# Substitutions in a nanobody designed against a phage-related protein

The target is a phage-related protein from the Microgenomates group.

Target sequence: MYKIVYYTSPSGKSPIKEFINRSEARLRRKIVRQIDYLEEFGLTVQNRYLRKLSGTPLWESRILGGDNTRIISVAVIEKTVVVLHIFKKKSNKTPPGDIKISLQRYKGLTKYT

Starting nanobody (VHH), numbered sequentially like the target: ELQLVESGGGLVQAGGSLTVSCAASGFIFRLSPMGWSRQAPGKERELVAAILRNGITIYADTVKGRFTISRDNAKNTLYLQMNSLKPEDTAMYYCAKIEIDMDGSDYYWGQGTQVTVSG

Structure prediction before any mutation:
Amino acid sequence: MYKIVYYTSPSGKSPIKEFINRSEARLRRKIVRQIDYLEEFGLTVQNRYLRKLSGTPLWESRILGGDNTRIISVAVIEKTVVVLHIFKKKSNKTPPGDIKISLQRYKGLTKYT
Amino acid sequence: ELQLVESGGGLVQAGGSLTVSCAASGFIFRLSPMGWSRQAPGKERELVAAILRNGITIYADTVKGRFTISRDNAKNTLYLQMNSLKPEDTAMYYCAKIEIDMDGSDYYWGQGTQVTVSG
């Protein structure tokens, strides 16, 4: 089993919890199901739900069924996964801003300055 | 040169409390993820608590709610407050500097401080 930790800002608020809480019940259940997969299997096997973003430490989970929702995660220590960002894809391509937010949050967790 | 010096260990009765400390030098303390690991005789080393650069704390399930990790960046000191101690908490406690990258985590350990819980 893996420990799942939600990103929190320096103020202690979690944009992850806020997104989940504002989601419609059907989407919220799908998000929780994907987080349950991460808790069980971690960031080790790519499949139709989970892929590594090339050239980064980031992994992307996809919410299937037309919700256009993505979850960005990273491994930070053994058996710990941080959920960095959740967003809806607004176009047919991955928004550069959401990747930038995710990388910025990752760099704030580790040794990068 | 990287140095991690733990202190504050000792003998304590079950149900008691103890704080261990780690004086750190040789790196930029405030920018580094830090943690506490423990190792009991005949057991593998276990990470019990970590604090990430941005202040996010992570605890092993065995200590959650009883242990609190904290840091004082002005003093370059890491702390572990241990409450409601149990005999199974008996171990050598090691301060760790943690380096996280795409391939996993690397740990740099101190010499440790012994915590013994009787009863």

However plausible, the structures and binding effects described here are computed predictions, not measurements.

## 1. R53V

R53V, in the binder's CDR2, ranks higher than the starting design and becomes the running best. Valine gives up arginine's hydrogen bond to the target's K107 backbone and its contact with G108, but keeps the backbone hydrogen bond with L109 and still rests against L109 and T110. Binder L47 also gains contact with target I77. A compact side chain appears sufficient beside this backbone pairing.

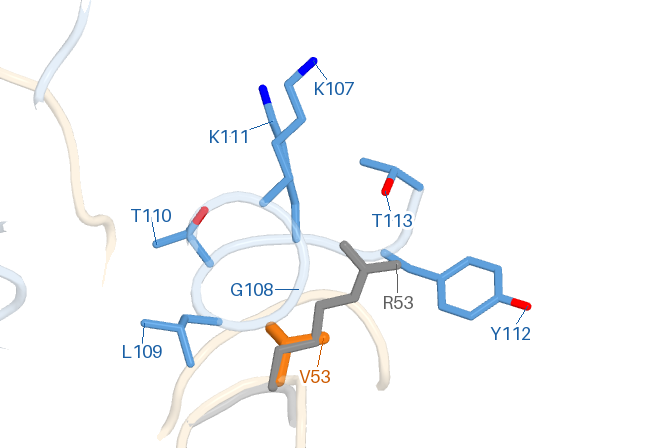
R53V is shown near target K107, G108, L109 and T110, with the old side chain gray, the new one orange and target residues blue. Throughout, dashed lines are the polar contacts of just the one model drawn; the text counts only contacts that most of the models share.

## 2. L52F

The CDR2 mutant L52F ranks lower than the running best and is dropped. Leucine contacts target L109, while phenylalanine also reaches V76 and I77. Binder S105 gains target I77, but binder I58 loses target K3. The ring may unsettle its neighbours more than the added hydrophobic contact repays.

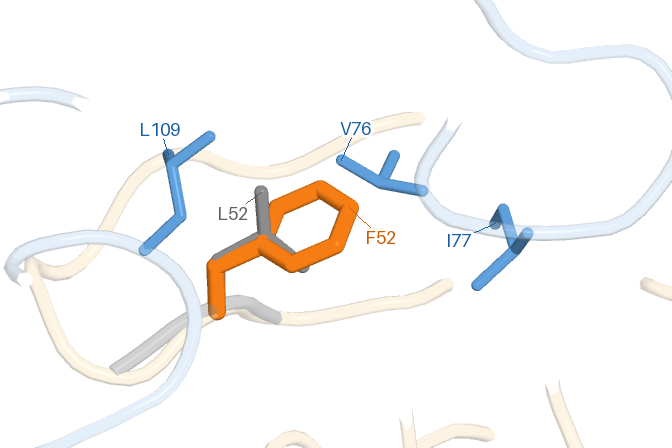
L52F is shown with target V76, I77 and L109.

## 3. P33S

With P33S in CDR1, the design ranks far lower, so proline stays. Proline lies against target T110, whereas the serine mutant yields no reliable model of the complex. Proline's ring restricts the backbone and may help shape the loop.

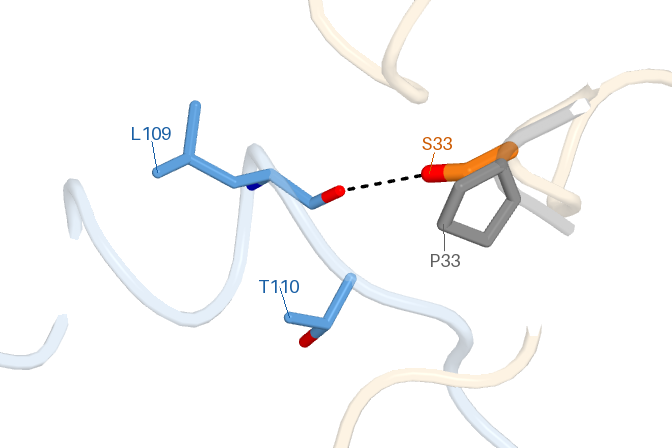
P33S is shown beside target L109 and T110.

## 4. I100Y

I100Y, in CDR3, greatly underperforms the running best in silico and is discarded. Isoleucine sits among target V76, I77 and T110. The mutant cannot be placed with confidence, so its contacts are unknown, but tyrosine may be too bulky for this largely nonpolar site.

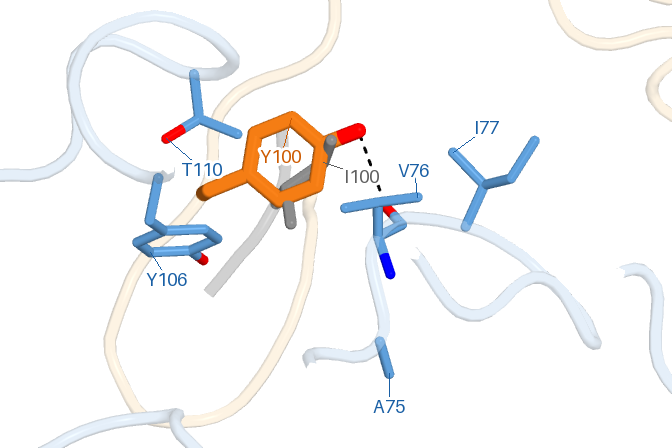
I100Y is shown among target V76, I77, Y106 and T110.

## 5. P33N

The CDR1 substitution P33N ranks far lower and is not kept. As with serine, no dependable binding geometry emerges. A polar amide seems a poor replacement for the nonpolar ring that meets target T110.

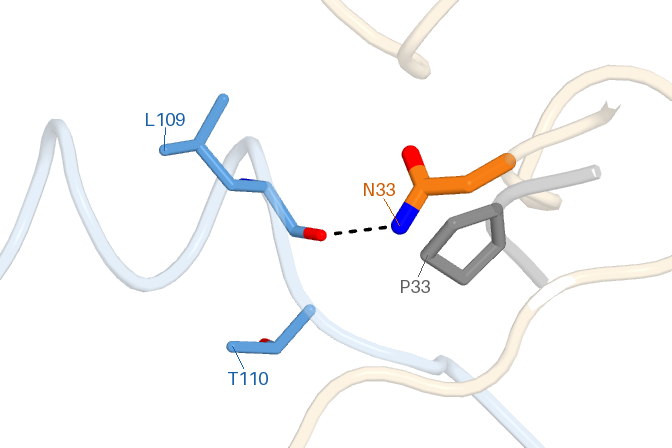
P33N appears next to target L109 and T110.

## 6. I56M

I56M, in CDR2, outperforms the running best in silico and is carried forward with R53V. Methionine retains isoleucine's contacts with target Y7 and L109 and extends to the strand residues V5 and V82. Nearby, binder I58 trades target K3 for V5. The longer, flexible side chain probably fills this hydrophobic patch more completely.

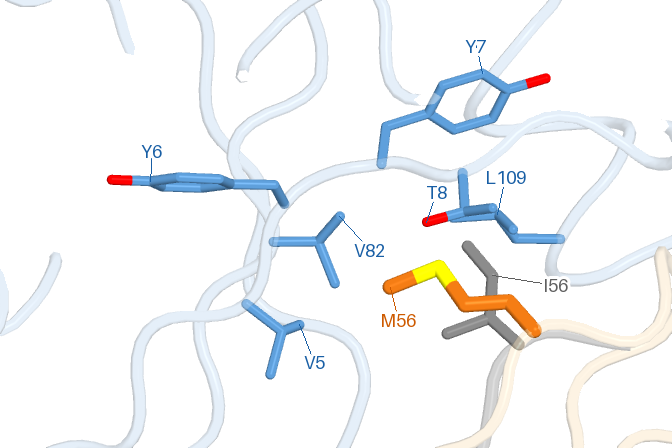
I56M is shown with target V5, Y7, V82 and L109.

## 7. N54W

The CDR2 mutant N54W ranks lower, and asparagine is retained. Asparagine hydrogen-bonds to the backbone of target T8, pairs backbone to backbone with G108 and touches L109. Tryptophan meets target Y7, P10 and G108 and still bonds to the G108 backbone, but loses T8 and L109. Binder I98 also leaves target I77, and binder Y107 loses its hydrogen bond to target E78. The added surface apparently does not make up for these losses.

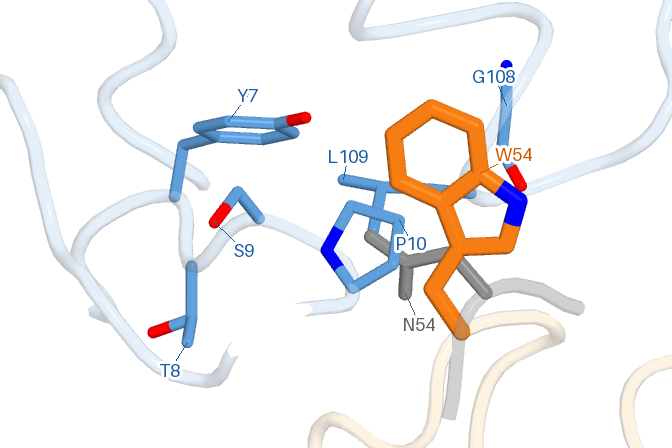
N54W is drawn with target Y7, T8, P10, G108 and L109.

## 8. M56Y

M56Y, in CDR2, ranks far below the running best and is set aside. Methionine fits against target V5, Y7, V82 and L109, while tyrosine gives no trustworthy complex. A rigid ring may be unable to follow the surface as methionine does.

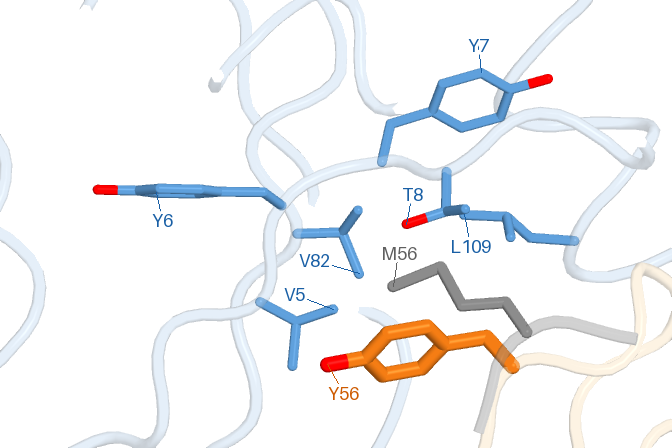
M56Y appears among target V5, Y7, V82 and L109.

## 9. L31N

The CDR1 substitution L31N ranks higher and joins R53V and I56M in the running best. Leucine only grazes target T110, whereas asparagine settles against K111. Binder I58 loses its contact with target V5. A polar side chain plausibly suits the surroundings of a lysine better than a scarcely engaged leucine does.

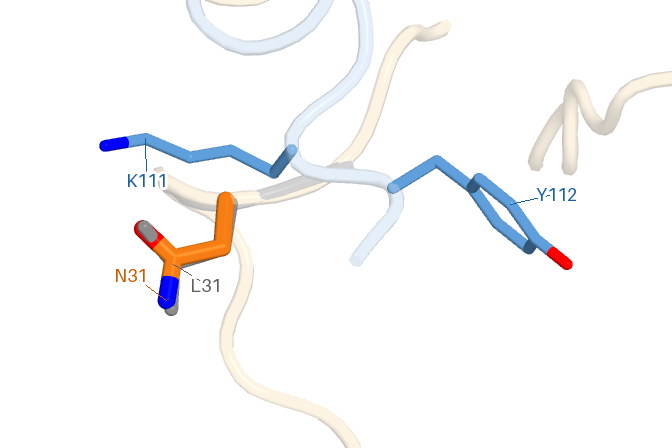
L31N is shown near target K111 and Y112.

## 10. M56W

With M56W in CDR2, the design greatly underperforms in silico, so methionine stays. Tryptophan keeps the contacts with target V5, Y7, V82 and L109 and adds T8. However, binder N54 loses its hydrogen bond to target T8, and binder L47 and I58 lose target I77 and T80, respectively. The large ring seems to fit only by disturbing the surrounding interface.

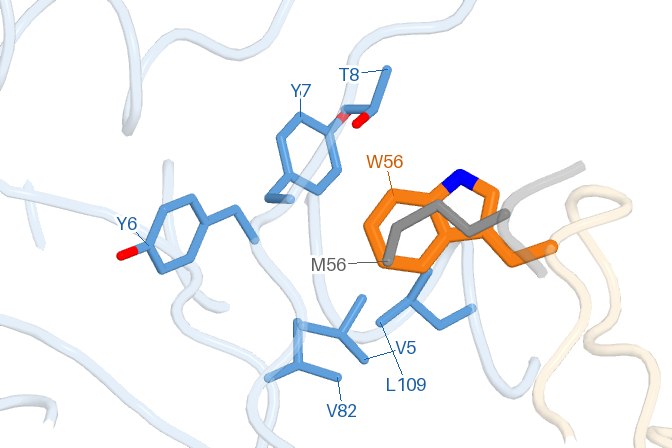
M56W is shown with target V5, Y7, T8, V82 and L109.

## 11. P33Y

P33Y, in CDR1, ranks far lower and is rejected. In the running best, proline makes only marginal contact with target L109 and T110, and the tyrosine mutant has no reliably predicted placement. Such sensitivity suggests a role for loop shape or limited space rather than direct contact.

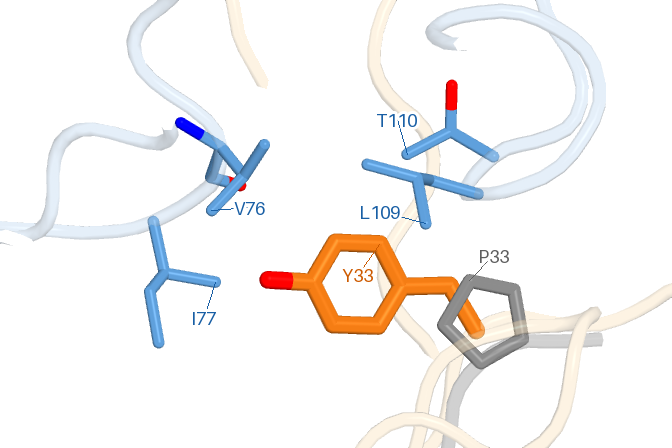
P33Y is drawn with target V76, I77, L109 and T110.

## 12. V53R

V53R, which restores the original CDR2 residue, ranks lower, and valine remains. Arginine regains its hydrogen bond to the target's K107 backbone and keeps L109 and T110, but lacks the contact valine now makes with K111. Binder N54 gains packing against target G108. As in the first mutant, the extra hydrogen bond may not repay the cost of ordering a long, charged side chain near target lysines.

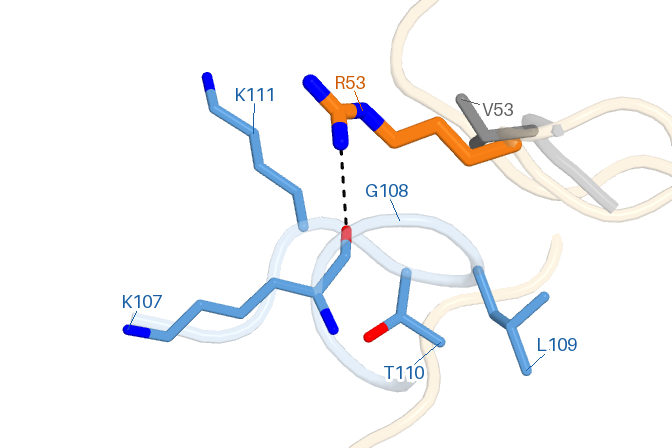
V53R is shown alongside target K107, L109, T110 and K111.

## 13. Y107F

The binder's CDR3 substitution Y107F ranks about level with the running best and is not adopted. Tyrosine brushes target I77 and E78, while phenylalanine lies more fully against E78. Binder S105 loses its hydrogen bond to the backbone of target V76. The gain and loss may cancel, and the tyrosine hydroxyl appears dispensable here.

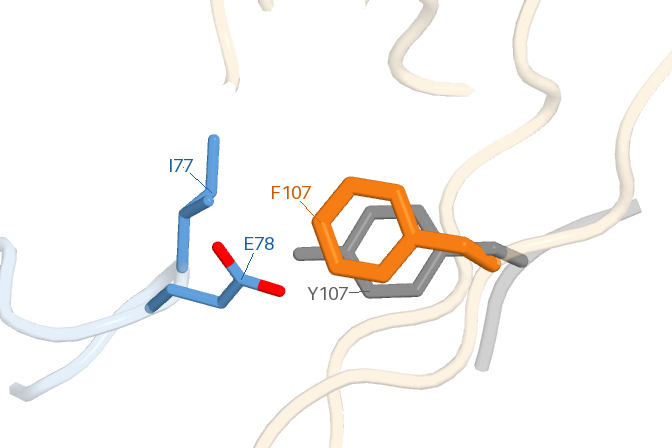
Y107F is shown beside target I77 and E78.

## 14. P33L

P33L, in CDR1, underperforms in silico and is dropped. Both proline and leucine only skim target L109 and T110, so the contacts do not explain the result. The penalty is milder than for serine, asparagine or tyrosine, perhaps because leucine preserves proline's aliphatic character, though not its backbone constraint.

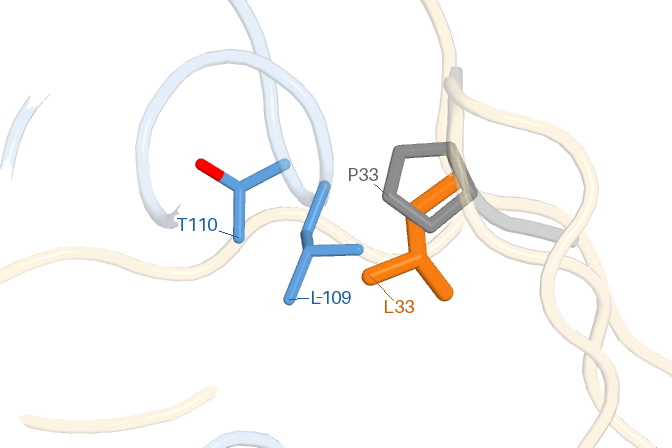
P33L is drawn near target L109 and T110.

## 15. N54I

The CDR2 mutant N54I ranks far lower, leaving the running best unchanged. Isoleucine preserves the backbone pairing with target G108 and contacts Y7, P10, G108 and L109, but its side chain cannot hydrogen-bond to T8. Both replacements for asparagine lose that bond, which suggests it matters more than added nonpolar contact.

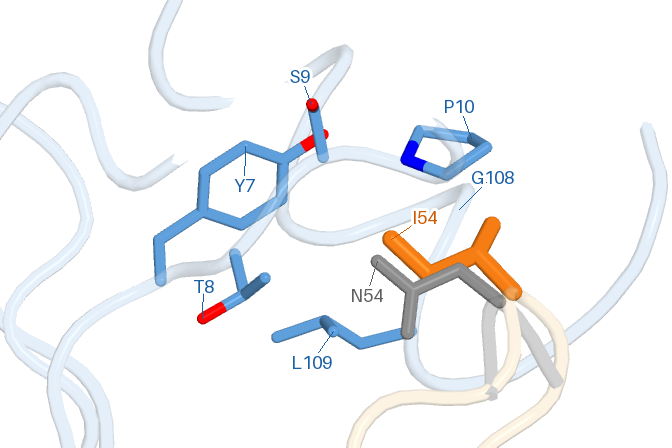
N54I appears with target Y7, T8, P10, G108 and L109.

## 16. I58T

I58T, in CDR2, underperforms by a wide margin in silico and is discarded. Isoleucine rests on target I77 and T80, whereas the smaller, polar threonine hardly reaches K3, V5 and I77. Binder K64 also comes close to target K3. Lost hydrophobic packing and repulsion between the lysines may both contribute.

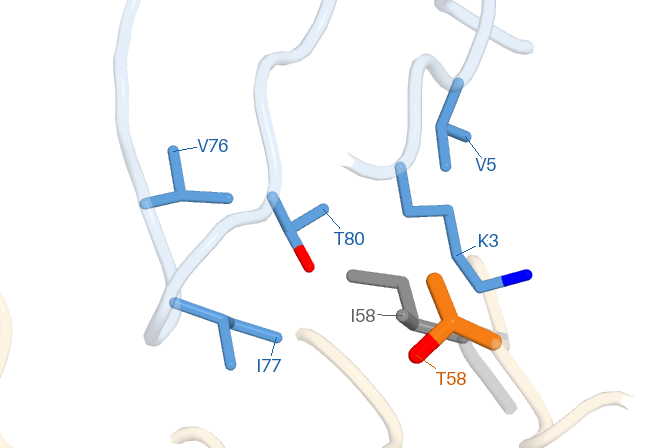
I58T is shown with target K3, V5, I77 and T80.

## 17. L52I

With L52I in CDR2, the design ranks far lower, so leucine is kept. Both isomers contact target L109. Binder V53 gains target Y112, while binder N54 loses target L109. These modest shifts do not readily explain so large a drop, although branching next to the backbone may strain the loop.

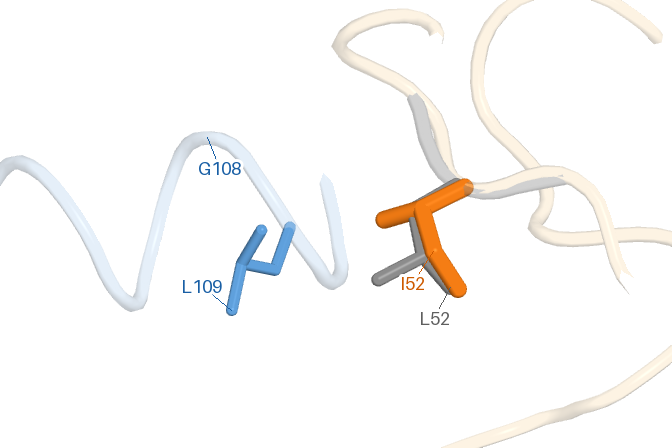
L52I is shown next to target G108 and L109.

## 18. I100V

The CDR3 substitution I100V ranks higher and enters the running best. Valine keeps target T110 but exchanges V76 and I77 for the helix residue Y106. Binder A50 and L52 now reach target I77 as binder L47 leaves it. Binder I58 gains target K3, and binder N54 loses target L109. A smaller side chain may let the interface settle more snugly, consistent with the poor result for tyrosine.

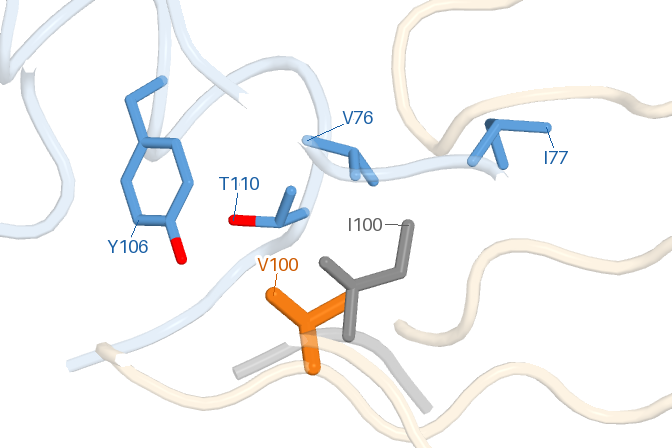
I100V is drawn among target V76, I77, Y106 and T110.

## 19. I58V

I58V, in CDR2, leaves the ranking essentially unchanged and is not carried forward. Valine retains isoleucine's contacts with target K3 and V5 and exchanges T80 for I77. Because valine and threonine are similar in size, the earlier threonine penalty probably reflects polarity more than shortening.

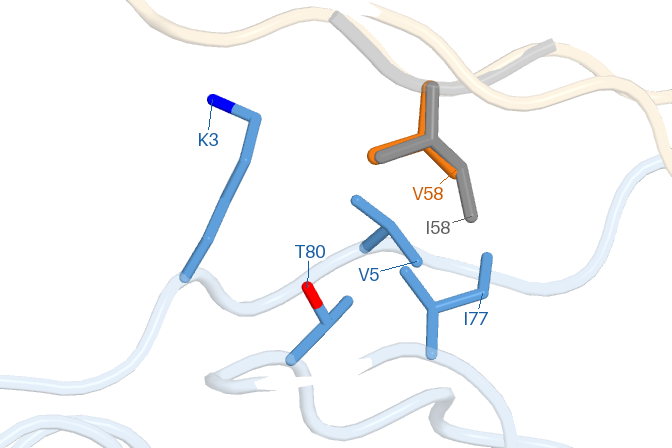
I58V appears beside target K3, V5, I77 and T80.

## The final design

The best design overall carries L31N, R53V, I56M and I100V. It ranks far higher than the starting nanobody, and its interface is predicted with confidence.

Final sequence: ELQLVESGGGLVQAGGSLTVSCAASGFIFRNSPMGWSRQAPGKERELVAAILVNGMTIYADTVKGRFTISRDNAKNTLYLQMNSLKPEDTAMYYCAKIEVDMDGSDYYWGQGTQVTVSG

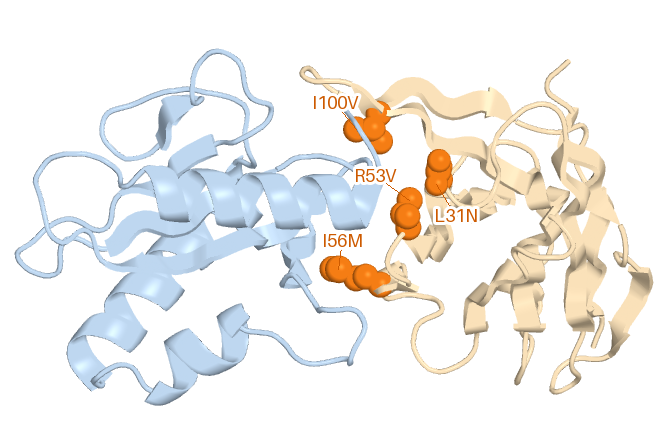
The final complex is shown with the target pale blue, the binder pale orange and the side chains that differ from the start as orange spheres.

## What the target wants from a binder

CDR2 carries much of the modelled interface. Binder V53 and N54 pair with the backbone of target L109 and G108, while binder A50, L52, M56 and I58 cover a hydrophobic surface that includes target V5, Y7, I77 and L109. In CDR3, V100 meets target Y106 and T110, and binder M102 lies against target G55, T56, P57 and Y112. Salt bridges join binder D61 to target K3 and binder D103 to target K52, although no mutant tests them.

At the binder positions varied, the predictions favor leucine at 52, compact valines at 53 and 100, flexible methionine at 56, and isoleucine or valine at 58. They also favor proline at 33, asparagine at 31 beside target K111, and asparagine at 54, where it hydrogen-bonds to the target's T8 backbone. Binder position 107 tolerates tyrosine or phenylalanine.

The predictions disfavor aromatic rings at binder positions 52, 54, 56 and 100, isoleucine at 52 or 54, arginine at 53, polar threonine at 58, and every replacement tried for P33. Overall, they favor side chains that fit while preserving the CDR2 hydrogen bonds to target T8, G108 and L109 over larger ones that simply touch more of the target.